Student: The target is a Shigella type III secretion effector of the OspC family, possibly just one domain of it: NNKVTDKKMAHQALAYSLGNKKADIALYLLSKFNFTKQDVAEMEKMKNNRYCNLYDVEYLLSEDGANYKVLEYFINNGLVDVNKRFQKANSGDTMLDNAMKSKDSKTIDFLLKNGAVSGKRFGR

The starting binder is an antibody Fv: VH: QVQLVESGGGVVQPGRSLRLSCASSGFTFSNYHMHWVRQPPGKGLEWVAFISKSGENKYYSDSVKGRFTISRDNSKNTVYLQMNSLRAEDTALYYCARDSPYLSVTSVFDYWGQGTLVTVSS VL: EIVLTQSPSSLSASVQDRVTITCRASQVGNNEVAWFQQKPGKAPKLLIYAADNLHSGVPSRFRGSGSGTDFTLTISSLQPEDFATYYCQQDDGETITFGGGTKVDIK

The two are predicted to dock like this:
């Protein structure tokens, strides 16, 4: 099935663009493919992807160097839970924790407006 | 064997410029936010500047804002402090400090260099 | 910006005394205060992070505590090697400040 194969290749490309901080490629892929929350879940399970092996997608969206417009797209389209606690690198932290650590005030403000909380609020 | 080695300090006249460097080894430099912290002779510690691991986020103490610029080159494992319009009150030992990403969501300096001395006098 | 006020500014104590150093923040922050030890001619060394966590390799006689605006570093049994100046530090998300330091002299 060419559409299924194209979508799987798009998952790999999106993960690499998020990890390599290639926002223009990430936004292009997002505009060309109808990514859903299920697609993000499938991306996080990919075993042959260096970035998804080490990091939650939410980590990649919010770490220092991530592009604000990419994060905005994922949040506004319901592709990720703003308060998902990381299960890989920096387990227990949230996207807000990443933004606070890097002192990214614009991302902090956006996440707070969308109901973000620190992983510290869930207990340590 | 984390190492941070500052250089570029010296004696300069007020109004002049200096550029400090901090060379790092023994860790993956590009994974760490970095800071400059200074200590005037016989006095306490004063934070000077922050730079995020990507270099995209930079913050400065009010005492240096507009005069100092922090930067980094991840390919050279080095952080820099460009100090312009130097004043007598900038006289201090300048430390490079590594910010641990694992200990706290706020800045925690787990390793420091030995410092480079900047003396600003007429 | 959050101003940290340490007290006392200096103290003298005997070996095996309990020593308590306080750090008061000008306003409530995130409770993530760090403590550093600095010996003459040396760079600061991290002792305590996030108010009460002992950094790796630091002797267990050091203890951090506190929340809100009041934070404490306690040395339960002062040793000769603990002669140093101690600093508290906070990060309010934008700027970082240190306390003024507490010099500990051993009698």
């Amino acid at each position: 099935n060419n559409k299924v194969t194209d979508k799987k290749m798009a998952h790999q490309a999106l993960a690499y663009s998020l990890g390599n901080k290639k926002a223009d490629i990430a936004l292009y892929l997002l505009s060309k493919f109808n990514f859903t929350k299920q697609d993000v879940a499938e991306m996080e399970k990919m075993k042959n992807n260096r970035y998804c092996n080490l990091y939650d997608v939410e980590y990649l969206l919010s770490e220092d160097g991530a592009n604000y417009k990419v994060l905005e797209y994922f949040i506004n389209n319901g592709l990720v839970d703003v308060n998902k606690r990381f299960q890989k690198a920096n387990s227990g932290d949230t996207m807000l924790d990443n933004a606070m650590k890097s002192k990214d005030s614009k991302t902090i403000d956006f996440l707070l407006k969308n109901g973000a909380v620190s992983g510290k609020r869930f207990g340590r | 064997q984390v190492q941070l080695v500052e250089s570029g300090g010296g004696v300069v006249q007020p109004g002049r410029s200096l550029r400090l460097s901090c060379a790092s080894s023994g860790f993956t430099f590009s994974n760490y936010h970095m800071h400059w912290v200074r200590q005037p002779p016989g006095k306490g510690l004063e934070w000077v500047a922050f730079i995020s691991k990507s270099g995209e986020n930079k913050y400065y103490s009010d005492s240096v804002k507009g005069r100092f610029t922090i930067s980094r080159d991840n390919s050279k494992n080095t952080v820099y402090l460009q100090m312009n319009s130097l004043r007598a009150e900038d006289t201090a030992l300048y430390y490079c400090a590594r910010d641990s990403p694992y200990l706290s969501v706020t800045s925690v300096f787990d390793y420091w260099g030995q410092g480079t001395l900047v003396t600003v006098s007429s | 910006e959050i101003v940290l006020t340490q007290s006392p500014s200096s103290l003298s104590a005997s070996v095996q005394d309990r020593v308590t150093i306080t750090c008061r923040a000008s306003q409530v922050g995130n409770n993530e205060v760090a403590w550093f030890q600095q010996k003459p001619g040396k760079a600061p060394k991290l002792l305590i992070y996030a108010a009460d966590n002992l950094h790796s390799g630091v002797p267990s006689r050091f203890r951090g505590s506190g929340s809100g605006t009041d934070f404490t570093l306690t040395i339960s049994s002062l040793q000769p090697e603990d002669f140093a100046t101690y600093y508290c530090q906070q990060d309010d998300g934008e700027t970082i400040t240190f306390g003024g330091g507490t010099k500990v002299d051993i009698k």

Where does it sit?

Tutor: Against the target's acidic E63 and D64 loop and a lysine-bearing stretch from M100 to D104. Numbering is sequential along each chain, not by an antibody scheme. Every structure and effect here is predicted, with no binding measurements behind it.

Student: Is heavy F to I at position 50 a gain or a loss for binding?

Tutor: A large predicted loss. Heavy F50, in CDR-H2, rests against target S102 and K103, and the variant finds no reliable pose. Branched isoleucine probably cannot replace the ring's broad face.

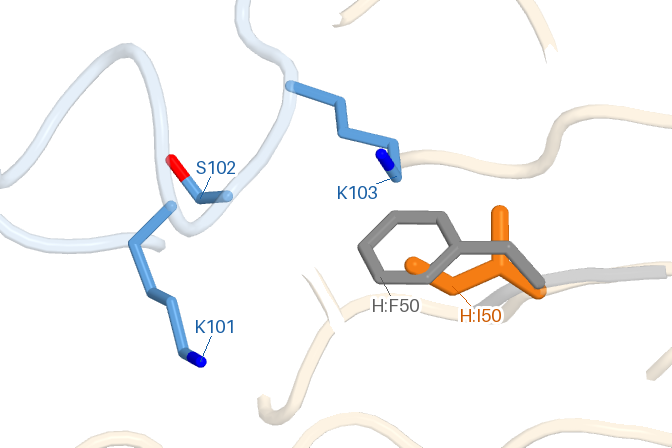
Heavy F to I at position 50, overlaid on the earlier pose, with the old side chain gray, the new orange and target K101, S102 and K103 blue. Throughout, dashed lines are the polar contacts of just the one model drawn; the text counts only contacts that most of the models share.

Student: What does heavy S to A at position 52 do to affinity?

Tutor: It lowers predicted affinity sharply. Heavy S52 hydrogen-bonds to target D64, and with alanine the placement becomes uncertain. Only a hydroxyl is removed, so that bond looks important.

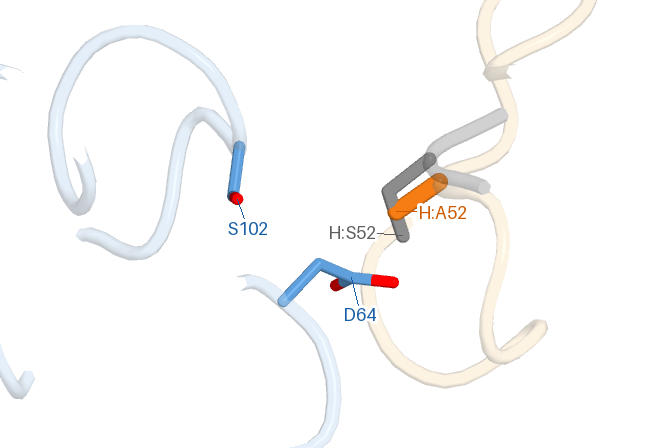
Heavy S to A at position 52, with target D64 and S102.

Student: Does light E to F at position 94 lose or gain affinity against the baseline?

Tutor: It gains in the model and becomes the baseline. The CDR-L3 glutamate only grazes target K103, whereas phenylalanine lies against K103, S105 and I108, plausibly burying more nonpolar surface. Light G93 also gains a backbone hydrogen bond to K103.

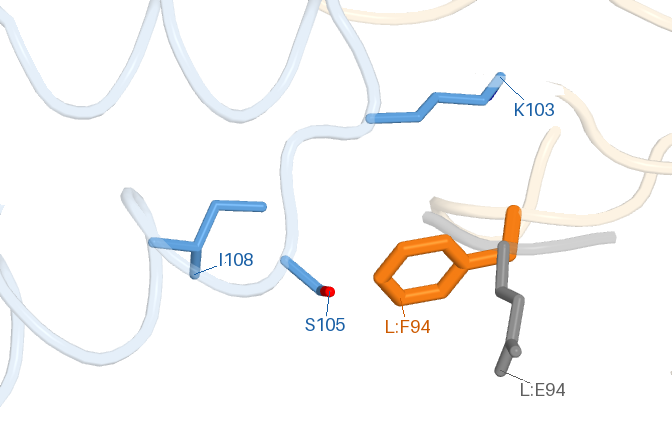
Light E to F at position 94, with target K103, S105 and I108.

Student: Do heavy S to P at position 52, heavy S to N at 54 and light N to G at 53 improve binding?

Tutor: No, predicted binding is far worse, with no dependable pose. Both serines hydrogen-bond to target D64, while light N53 has no lasting contact. Losing the heavy S52 hydroxyl again is a likely cause, though this step cannot isolate it.

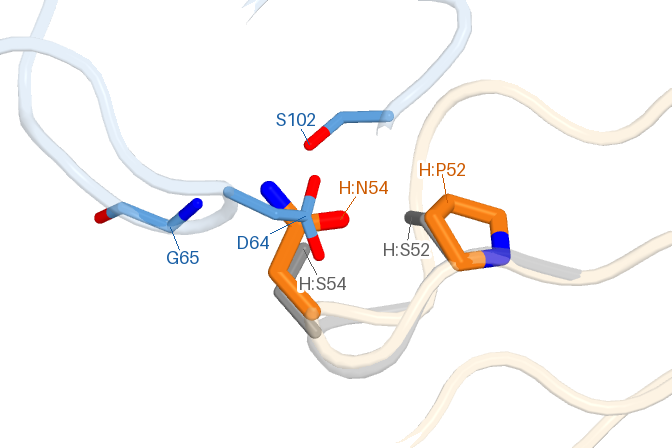
Heavy S to P at position 52 and S to N at 54, overlaid on the earlier pose, with target D64, G65 and S102.

Student: Is heavy Y to W at position 59 a gain or a loss?

Tutor: A predicted gain, and it is carried forward. Like tyrosine, tryptophan hydrogen-bonds to the backbone of target K103 and leans on that residue, but it also reaches S105. The larger ring seems to add coverage while keeping a donor.

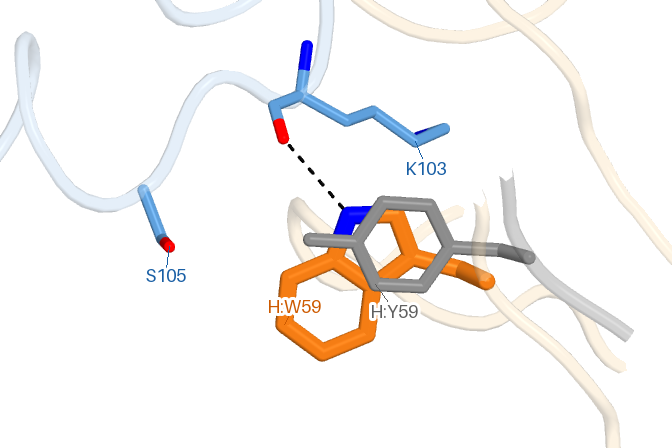
Heavy Y to W at position 59, with target K103 and S105.

Student: How does heavy N to Y at position 57 affect affinity?

Tutor: Modelled affinity falls steeply, and no convincing pose remains. Heavy N57 hydrogen-bonds to target D64 and the S102 backbone while touching K103 and D104. Tyrosine is probably too long to link the two segments as that compact amide does.

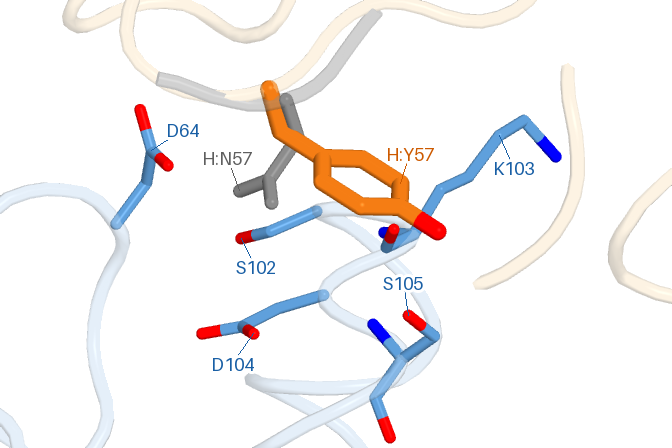
Heavy N to Y at position 57, overlaid on the earlier pose, with target D64 and S102 through S105.

Student: Do heavy S to K at position 54, heavy S to G at 100 and light I to L at 96 lose or gain affinity?

Tutor: They are predicted to lose a great deal. Heavy K54 keeps the backbone bond to target D64 but loses the side-chain one, and forms no salt bridge. The other two positions keep their contacts, while heavy H33 loses its bond to the target K101 backbone. Those lost bonds may explain it, but no single mutation can be blamed.

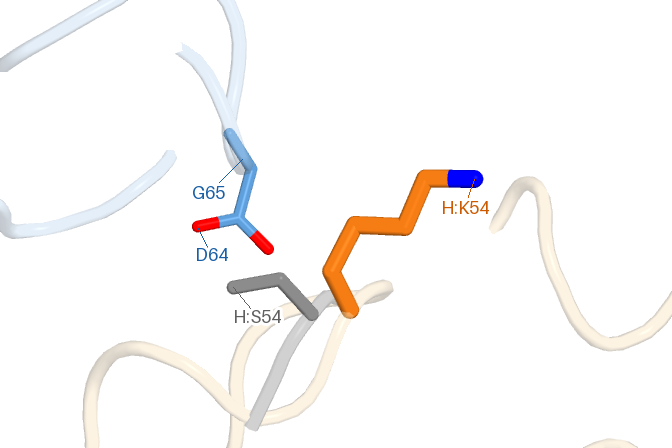
Heavy S to K at position 54, with target D64 and G65.

Student: Do heavy Y to F at position 102, heavy V to G at 105 and light I to S at 96 improve binding?

Tutor: Yes, by prediction, and all three join the baseline. Heavy G105 gives up valine's packing on target D97 and M100, heavy F102 only brushes the target, and light S96 loses a faint contact. Yet CDR-H3 bonds differently: the heavy P101 backbone now bonds to target N90 and K101, and the heavy L103 backbone to K101. Meanwhile, target K101 loses its heavy D99 salt bridge, heavy S100 bond and heavy H33 packing. Glycine may let the loop resettle, but the credit belongs to the trio.

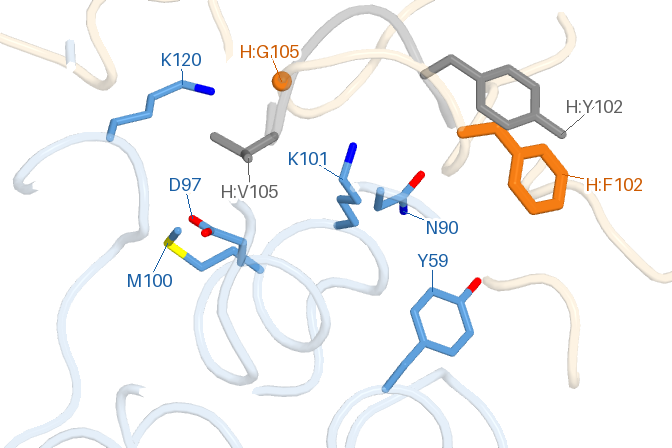
Heavy V to G at position 105 and Y to F at 102, with target Y59, N90, D97, M100, K101 and K120.

Student: Are heavy N to H at position 57, heavy G to L at 105 and light G to L at 93 a gain or a loss?

Tutor: A predicted loss. Histidine keeps the packing but drops the bonds to target D64 and S102. Heavy L105 contacts target D97, K101 and K120, and light L93 makes a backbone bond to K103, but two of the new CDR-H3 backbone bonds vanish. The additions apparently do not repay the losses.

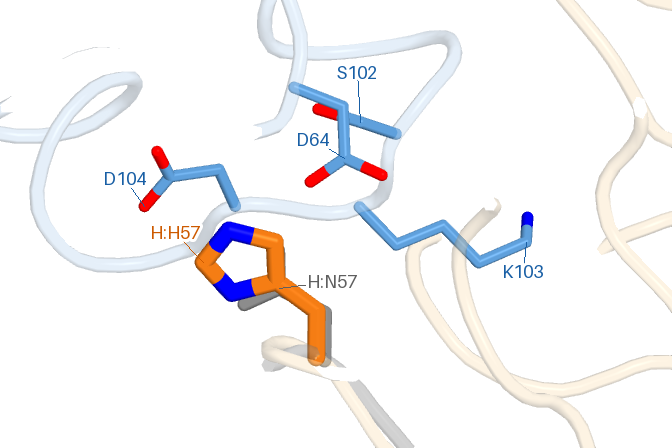
Heavy N to H at position 57, with target D64, S102, K103 and D104.

Student: What does heavy F to P at position 50 do to affinity?

Tutor: It greatly lowers computed affinity, leaving no trustworthy pose. Proline removes the ring that meets target S102 and K103, and may also distort the binder's strand.

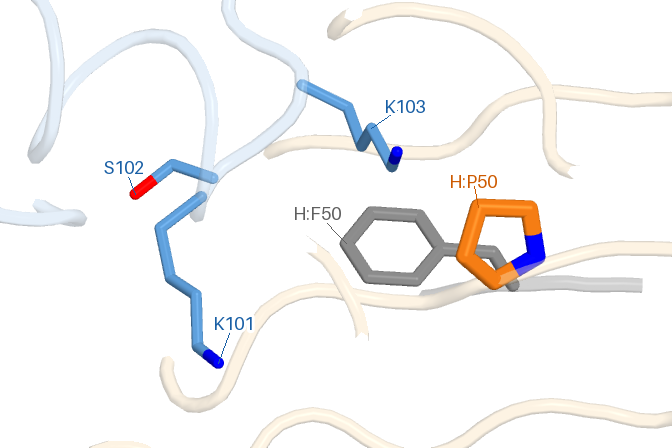
Heavy F to P at position 50, with target K101, S102 and K103.

Student: Do heavy H to N at position 33, heavy F to D at 50 and light D to Q at 91 lose or gain affinity?

Tutor: They lose heavily in the prediction. Heavy D50 forms a salt bridge with target K103, but light Q91 gives one up and heavy 50 no longer touches S102. Heavy N33 keeps its bond to the K101 backbone but stops packing on D64 and S102, and two CDR-H3 bonds go. Relocating a charge seems poor compensation for two rings.

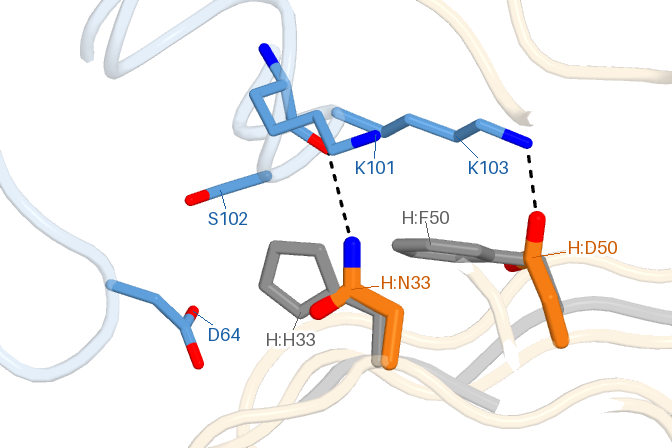
Heavy H to N at position 33 and F to D at 50, with target D64, K101, S102 and K103.

Student: Do heavy S to R at position 52, light D to E at 52 and light G to A at 93 improve binding?

Tutor: No, binding is predicted to be much worse, and the pose is unresolved. The two light positions have little or no target contact to lose. Suspicion falls on arginine, which suits target D64 in charge but is probably too big for serine's place.

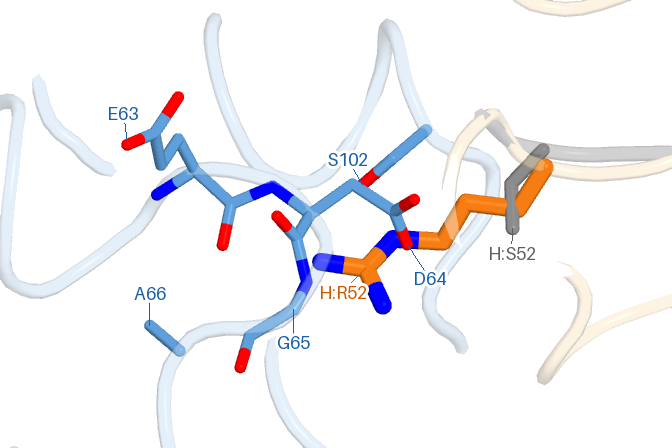
Heavy S to R at position 52, overlaid on the earlier pose, with target E63 through A66 and S102.

Student: Is light G to Y at position 93 a gain or a loss?

Tutor: Neither, in the model, so glycine stays. Glycine skims target M100 and K103, while the tyrosine variant bonds to K103 through its backbone. The ring itself appears to add little.

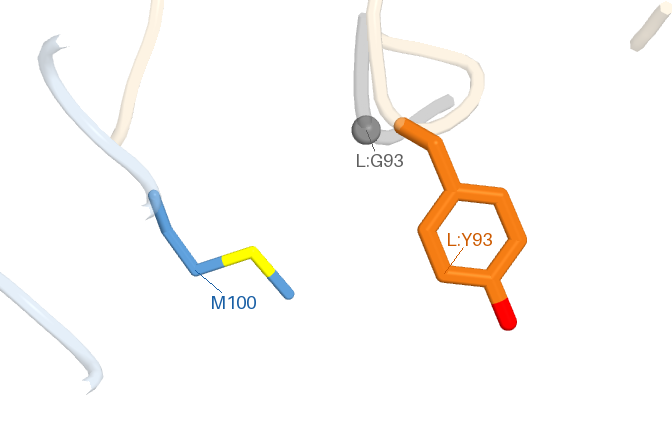
Light G to Y at position 93, with target M100.

Student: What does heavy S to T at position 54 do to affinity?

Tutor: Predicted affinity holds steady, and serine stays. Threonine keeps both hydrogen bonds to target D64, presumably because it retains a hydroxyl. It adds packing on D64, while heavy H33 loses its own.

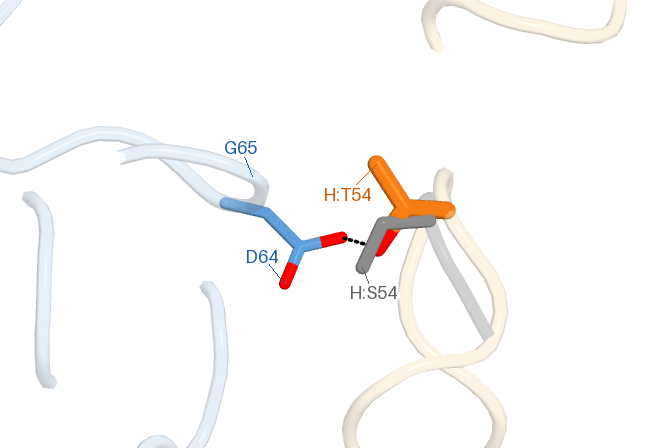
Heavy S to T at position 54, with target D64 and G65.

Student: Does heavy S to L at position 104 lose or gain affinity?

Tutor: It loses predicted affinity. Serine lightly touches target K101 and K120, leucine makes no stable contact, and the bond from heavy P101 to target N90 disappears. The cost may come through the loop's shape.

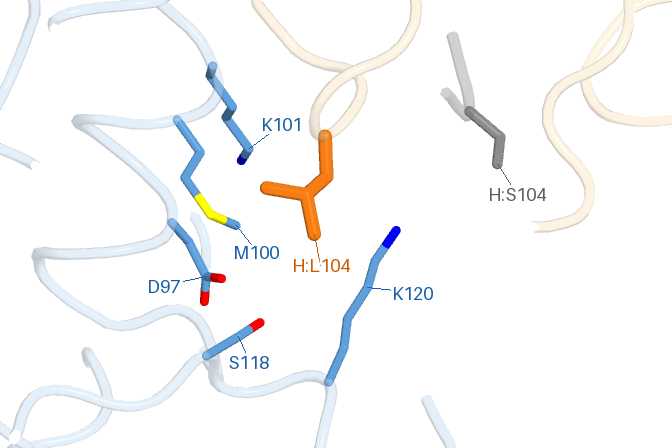
Heavy S to L at position 104, the old binder overlaid on the new pose, with target D97, M100, K101, S118 and K120.

Student: Do heavy L to I at position 103, heavy S to I at 107 and light G to T at 93 improve binding?

Tutor: No, modelled binding worsens. Heavy I103 keeps its backbone bond to target K101, but heavy I107 cannot make serine's bond to K103. Heavy P101 loses its K101 bond, and heavy T106 leaves M100 and K101. New bonds from light T93 to target K103 and heavy S104 to target D93 seemingly fall short.

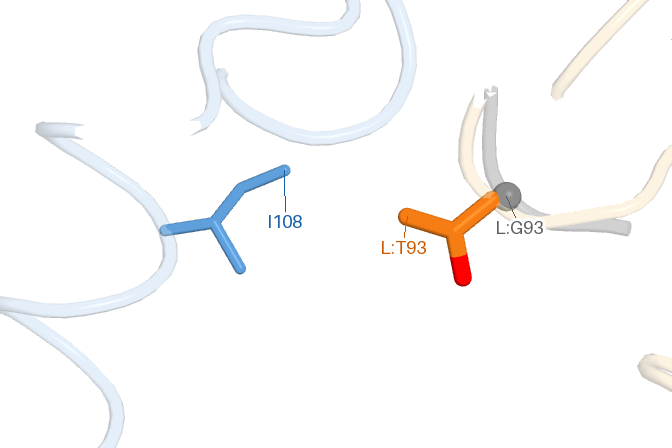
Light G to T at position 93, with target I108.

Student: Which design comes out best, and what does this target want?

Tutor: The best has heavy W59, F102 and G105 with light F94 and S96. It is predicted to bind far better than the start, with a confidently modelled interface: VH: QVQLVESGGGVVQPGRSLRLSCASSGFTFSNYHMHWVRQPPGKGLEWVAFISKSGENKWYSDSVKGRFTISRDNSKNTVYLQMNSLRAEDTALYYCARDSPFLSGTSVFDYWGQGTLVTVSS VL: EIVLTQSPSSLSASVQDRVTITCRASQVGNNEVAWFQQKPGKAPKLLIYAADNLHSGVPSRFRGSGSGTDFTLTISSLQPEDFATYYCQQDDGFTSTFGGGTKVDIK

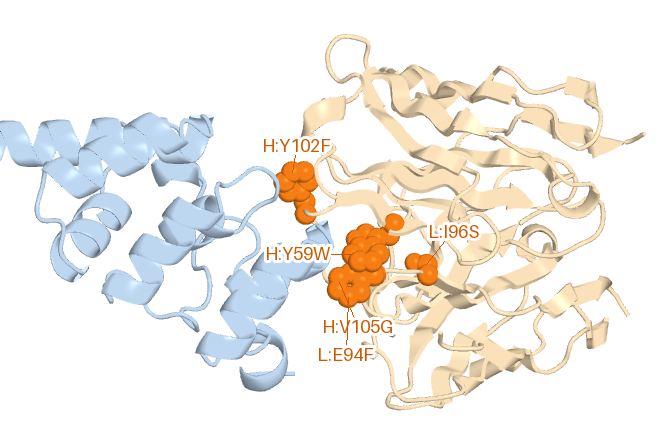
The final complex, target pale blue and binder pale orange, with side chains that differ from the start as orange spheres.

Tutor: The predictions favor small hydrogen-bonding side chains around target D64: serine at heavy 52, serine or threonine at heavy 54 and asparagine at heavy 57. Beside them, heavy K53 pairs with target E63.

Along target S102, K103, S105 and I108 they favor aromatics: heavy F50, heavy W59 and light F94, with heavy H33 nearby. Target K103 also meets the charge of light D91 and the hydroxyl of heavy S107. Target K101 and N90 are held by the CDR-H3 backbone, in a loop that fares best with small residues at heavy 104 and 105.

They argue against removing the heavy 50 ring or the heavy 52 hydroxyl, crowding target D64 even with an opposite charge, and trading established hydrogen bonds for extra bulk.